Researcher: The target is a transcription factor zinc-finger domain-containing protein from an unclassified Lentisphaerota bacterium, possibly just one domain of it.

Target sequence: MQCPLCKKHTMALVEVAQDLTGSVCSACSGVWLDRARYDAWRVRLRGDLPETATPAQLDVSDNHKAKLCPQCGHMLLPYRVGHGLSFSIDYCGACGGVWCDRGEWDAIKAKNLHDNLHDIVSQNWQAAVRQSDVQASIEQSYARHLGPNYAKARELKSWLHGQSQKALILAYLADPKPAAP

Starting minibinder, 71 residues long: MFRELLDDFERQVEWFLEYPDVDEEINRALQKTYREVQALFERGNVSEKERRRFLRQREYFEMIQERWRRR

Predicted structure:
Amino acid sequence: MQCPLCKKHTMALVEVAQDLTGSVCSACSGVWLDRARYDAWRVRLRGDLPETATPAQLDVSDNHKAKLCPQCGHMLLPYRVGHGLSFSIDYCGACGGVWCDRGEWDAIKAKNLHDNLHDIVSQNWQAAVRQSDVQASIEQSYARHLGPNYAKARELKSWLHGQSQKALILAYLADPKPAAP
Amino acid sequence: MFRELLDDFERQVEWFLEYPDVDEEINRALQKTYREVQALFERGNVSEKERRRFLRQREYFEMIQERWRRR
């Protein structure tokens, strides 16, 4: 089986999680997970995988280059992982296999998402990732526009969220007359 | 079977519309998926919703292939 990224390198079978064998490229360290082998592993899984300490900087490579499935030759398509991971995994819609670029599989394991690969590629998961991105973008816009005032405004917003008199407090703050000494 | 392959075809077409500058082997992979979806479509027994989805994606696919030939 040839690496879908390097194309010239044959991948080797390697244990990539307890009792899970994947195909790993020695040149780029990418990981291919066969659907049948992955599904059989999930049935055996107890959810007691050891947590790995996330290195201070995982060496993750998110290659946006178009790839072909090493198993069946169909196009691999990227799916955002989310949950604090900024990269995508590559999925074959024809055979169900998954390609992870260098470091991505280890990052997914560190987040304890590795038993949920087919959930990651679901429309519901992708919709949730998109919604989270929109919310983050809106927050970043406020941070940018408020500049040094953002920290205080965020603190006030958090405090105000817990107040039963929120509307009255907002009306007081909007009053242009300065507070009495 | 048809629905899953149609979903995959739709996503591939969307990808090509966003990233049209791909090499020939990737374009051949799109053509391969199209032929498989078309073969299942020609058997009949697809819902009206699936028929409309496929015909729309076929229009985009043909446009992608026309642009490819002119490169």

Where do they meet?

Modeller: Mainly along the target's strands and loops, around Ala66, Leu68, His74, Met75, Leu77, Pro78 and Tyr79, which face the binder's first two helices. All structures and binding outcomes here are computed predictions, not measurements.

Researcher: Good or bad for binding: Gln12 to Gly, in the binder's first helix?

Modeller: Good, by prediction, and this mutant becomes the working design. Gln12 rests against target Met75 and Leu77, which glycine only grazes. Binder Trp15, Phe16 and Ile26 leave Met75 while Leu30 reaches it, and Trp15 and Ile26 pick up target Lys65 and Lys67, respectively. Removing the side chain may let the helices settle differently.

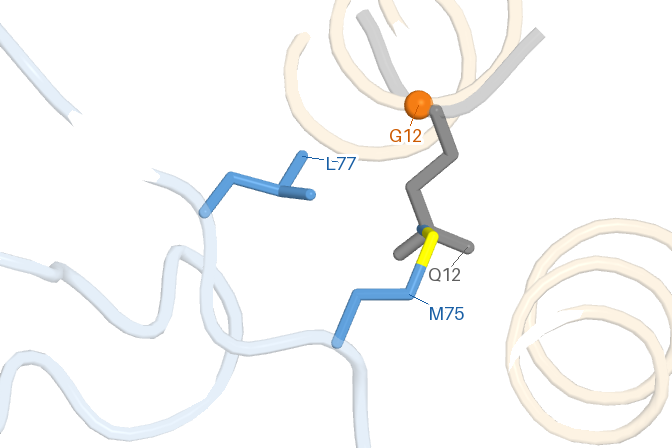
Gln12 to Gly beside target Met75 and Leu77, with the old side chain gray, the new one orange and target residues blue. Throughout, dashed lines are the polar contacts of just the one model drawn; the description keeps to bonds found in a majority of the models.

Researcher: If we change Asp8 to Gly in the same helix, do we lose affinity?

Modeller: Yes, predicted affinity falls sharply, so Asp8 stays. It sits against target Gly93, whereas the mutant has no reliable placement on the target. This position may need a side chain to bridge the gap.

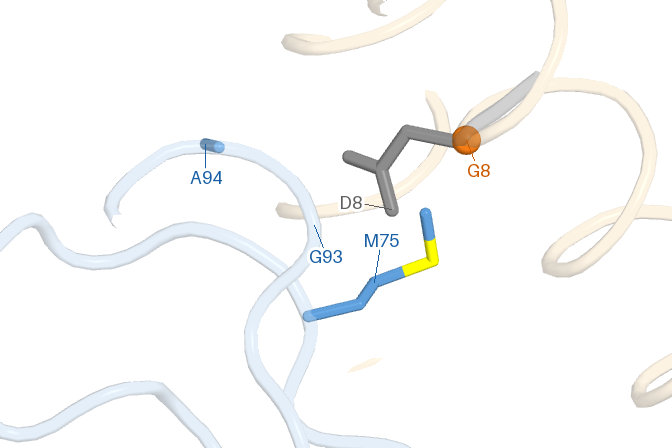
Asp8 to Gly, overlaid on the earlier design's pose, with target Met75, Gly93 and Ala94.

Researcher: Could you say whether Arg11 to Gln, a turn further along, is favourable?

Modeller: It is predicted to be strongly unfavourable and is dropped. Arg11 lies along target Leu77 and Tyr79 and hydrogen-bonds to the backbone of Pro78. With glutamine, no convincing complex emerges. The shorter, uncharged side chain probably cannot supply both the packing and the bond.

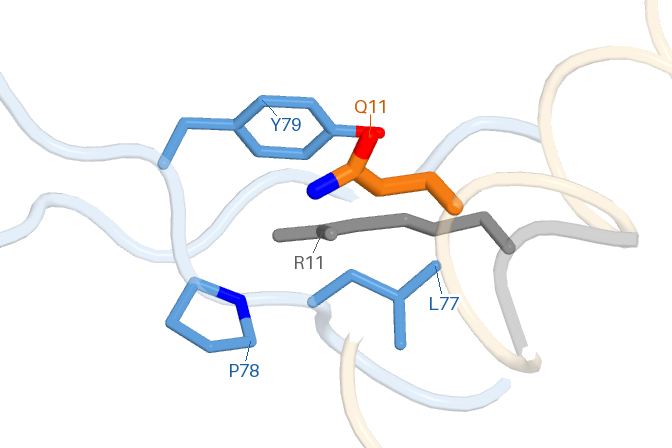
Arg11 to Gln with target Leu77, Pro78 and Tyr79.

Researcher: Good or bad: Leu30 to His, in the second helix?

Modeller: Neither, in the prediction, so leucine remains. Both side chains contact target Met75, which may explain the tolerance, although binder Trp15 loses target Lys65 and binder Thr33 loses Met75.

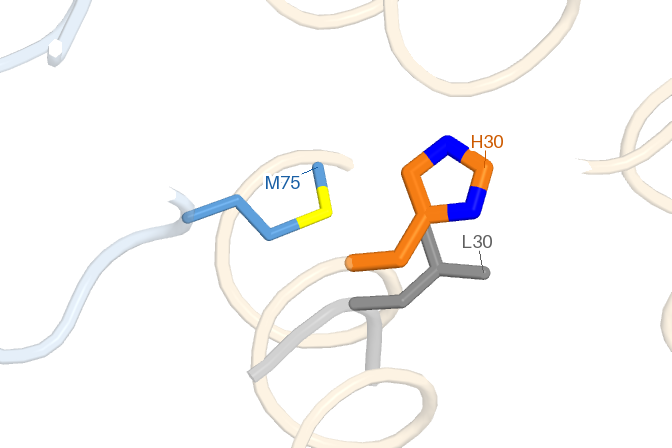
Leu30 to His with target Met75.

Researcher: If we change Leu30 to Ile instead, do we lose affinity?

Modeller: Yes, modelled affinity drops steeply, and we keep leucine. Its contact with target Met75 gives way to an uncertain binding arrangement. Isoleucine is equally large and similarly hydrophobic, but unlike leucine and histidine it branches right beside the backbone, which may fit badly here.

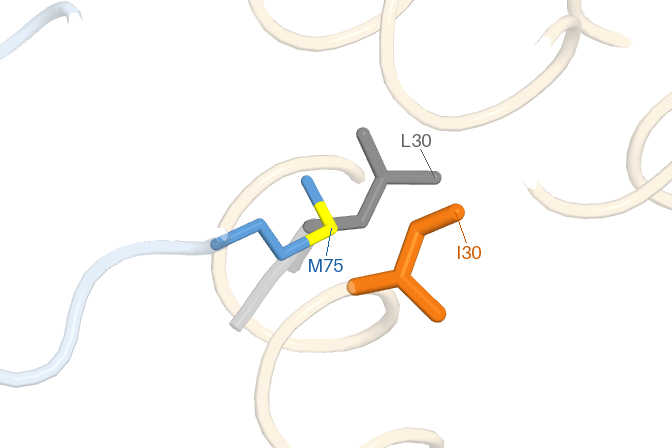
Leu30 to Ile with target Met75.

Researcher: Is Glu36 to Arg, also in the second helix, a favourable change?

Modeller: No, predicted binding is far worse, so Glu36 stays. It leans on target His74 and hydrogen-bonds to it, while the mutant cannot be placed with confidence. Arginine is longer, positive and a hydrogen-bond donor, so it probably cannot replace glutamate as the histidine's partner.

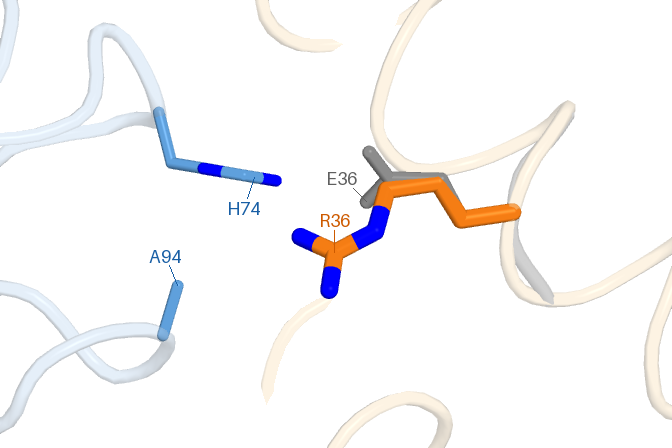
Glu36 to Arg, overlaid on the earlier design's pose, with target His74 and Ala94.

Researcher: Good or bad for binding: Asp8 to Tyr, in the first helix?

Modeller: Good, as modelled, and Tyr8 joins Gly12 in the working design. Aspartate reaches only target Gly93. Tyrosine adds His74, Met75, Leu77 and Cys92, with a hydrogen bond to the Met75 backbone. A broad ring with a polar tip seems to suit this patch, outweighing the loss of binder Lys32's bond to the target Cys72 backbone.

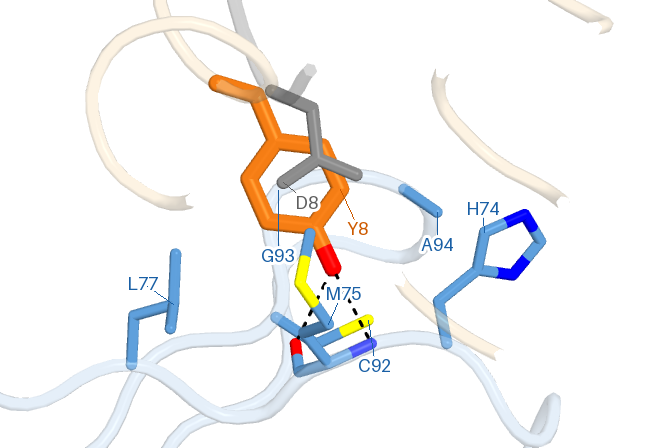
Asp8 to Tyr with target His74, Met75, Leu77, Cys92, Gly93 and Ala94.

Researcher: Does Asp23 to Gln, in the loop between those helices, cost affinity?

Modeller: Yes, a large loss is predicted, so we retain Asp23. It forms a salt bridge with target Lys7, while neutral glutamine finds no lasting partner. Binder Trp15 and Ile26 also lose target His64 and Lys67, respectively, suggesting that the charge pair helps seat this end of the binder.

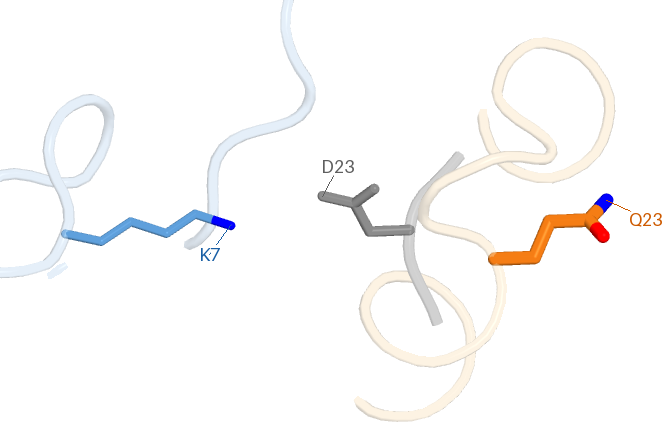
Asp23 to Gln with target Lys7.

Researcher: Could you say whether Ala29 to Val, in the second helix, is favourable?

Modeller: It is computed to be very unfavourable, and alanine stays. Ala29 just brushes target Leu68, Gly73, His74 and Met75, and the mutant has no dependable bound position. There is probably too little room for a branched side chain.

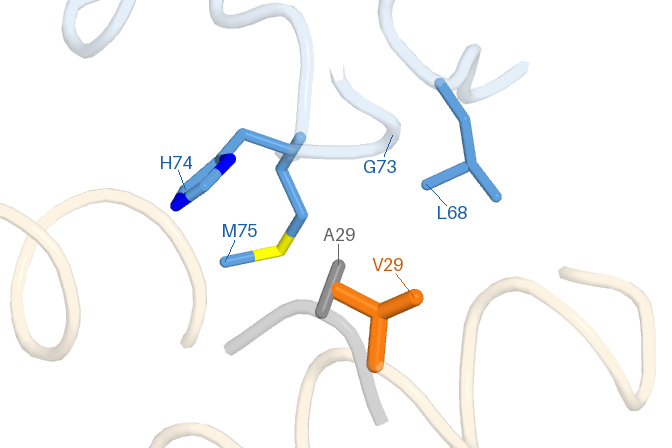
Ala29 to Val with target Leu68, Gly73, His74 and Met75.

Researcher: Good or bad: Glu10 to Tyr, in the first helix?

Modeller: Bad for predicted binding, so it is discarded. Glu10 skims target Gln123, while tyrosine makes no consistent contact. Binder Phe16 actually regains target Met75, so the contacts do not readily explain the decline.

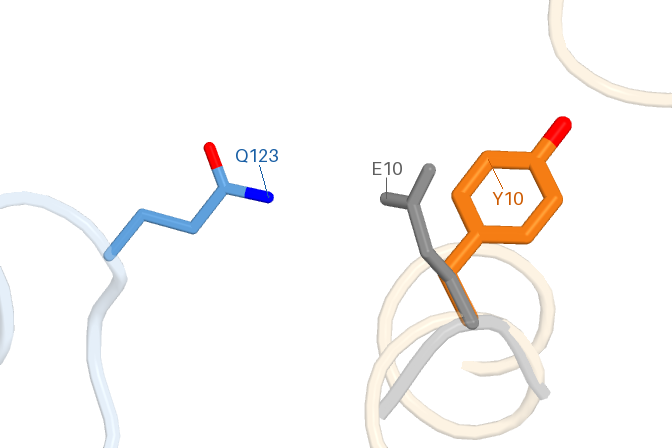
Glu10 to Tyr with target Gln123.

Researcher: If we change the binder's Leu30 to Phe, do we lose affinity?

Modeller: No, we are predicted to gain it, and Phe30 enters the working design. Like leucine, it meets target Met75, and binder Phe16 returns to that methionine too. Aromatic rings often pair well with methionine, and this one is larger and more hydrophobic than histidine's, without isoleucine's early branch. That may explain its advantage.

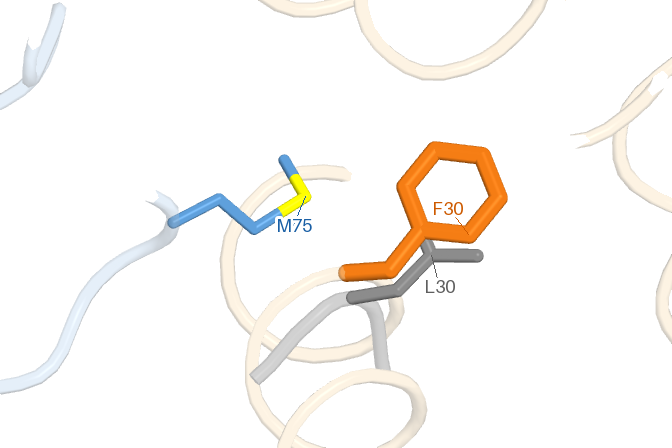
Leu30 to Phe with target Met75.

Researcher: Is Tyr60 to Leu, in the third helix, favourable?

Modeller: The prediction is neutral, and Tyr60 remains. Neither residue has a persistent contact with the target, so the interface probably has little to gain or lose.

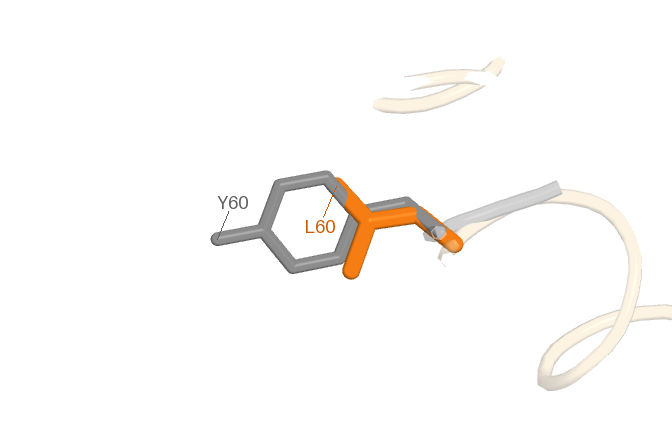
Tyr60 to Leu, with no target residue near enough to draw.

Researcher: Good or bad: Asp7 to Asn, in the first helix?

Modeller: Neither, as modelled, so Asp7 stays. Aspartate only grazes target Gln123, whereas asparagine rests against it and forms a hydrogen bond. That bond may merely replace ones to water.

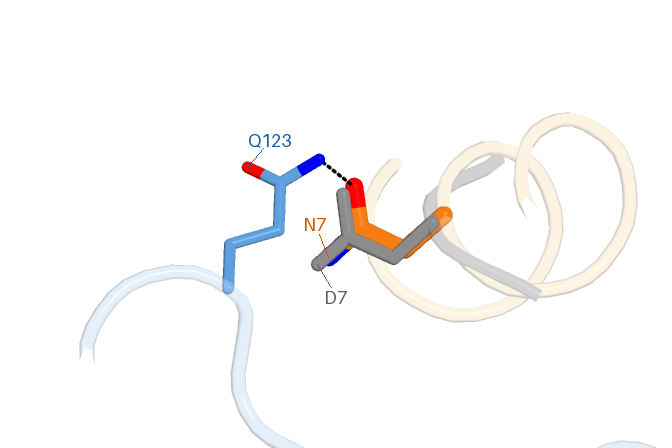
Asp7 to Asn with target Gln123.

Researcher: Do we lose affinity with Lys32 to Arg, in the second helix?

Modeller: No, predicted affinity is about the same, and the working design keeps lysine. Both lie against target His74. Arginine adds hydrogen bonds to it and to the Cys72 backbone, but immobilising a long side chain and stripping its water may cancel the benefit.

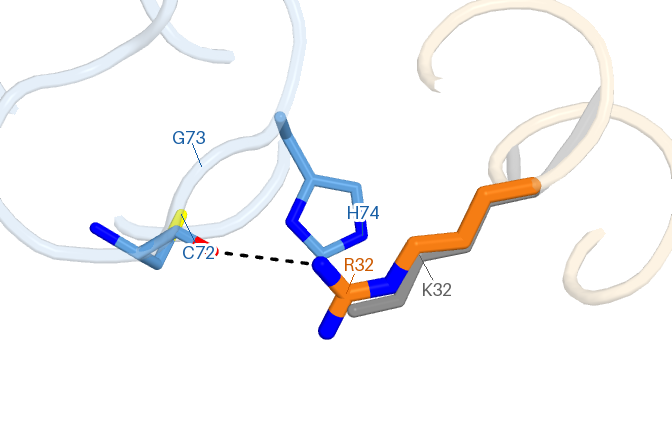
Lys32 to Arg with target Cys72, Gly73 and His74.

Researcher: Could you say whether Phe54 to Tyr, in the third helix, is favourable?

Modeller: It is predicted to be neither favourable nor harmful, and is not carried forward. With or without the hydroxyl, the ring has no regular partner on the target.

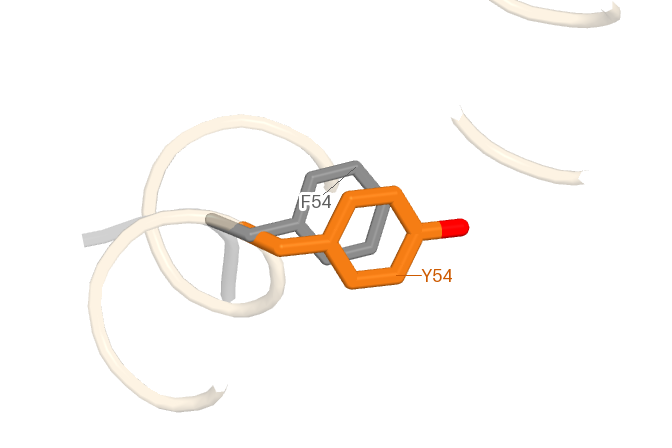
Phe54 to Tyr, with no target residue near enough to draw.

Researcher: Which design is best overall?

Modeller: The one combining Gln12 to Gly, Asp8 to Tyr and Leu30 to Phe. Its interface is confidently modelled, and its predicted binding is far better than the starting design's.

Final sequence: MFRELLDYFERGVEWFLEYPDVDEEINRAFQKTYREVQALFERGNVSEKERRRFLRQREYFEMIQERWRRR

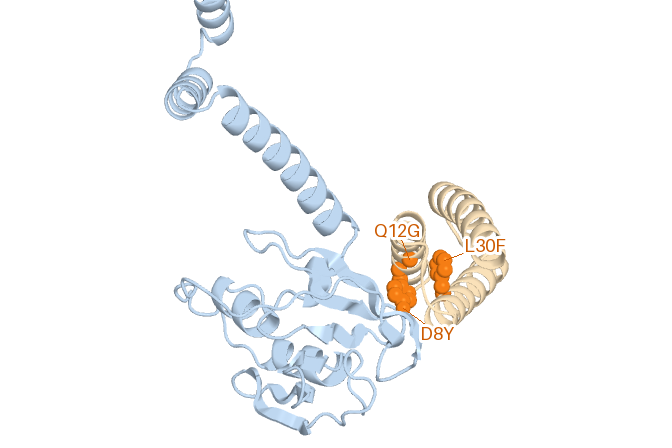
The final complex, with the target pale blue, the binder pale orange and side chains that differ from the start as orange spheres.

Researcher: So what does this target want from a binder?

Modeller: The predictions favour aromatic packing around target Met75 and Leu77. Binder Tyr8 covers both and bonds to the Met75 backbone, Phe16 and Phe30 meet Met75, and Trp15 lies on Leu77 and nearby residues. Binder Ile26 adds hydrophobic contact from target Ala66 to Leu68. Alongside these, small residues are preferred at binder positions 12 and 29.

They also favour keeping three polar pairings: binder Arg11 with the target Pro78 backbone, binder Asp23 with target Lys7, and binder Glu36 with target His74. They argue against glycine at binder position 8, tyrosine at 10, and branching beside the backbone at 29 or 30. Extra hydrogen bonds from positions 7 and 32 bring no clear predicted gain, nor do the two mutations in the third helix.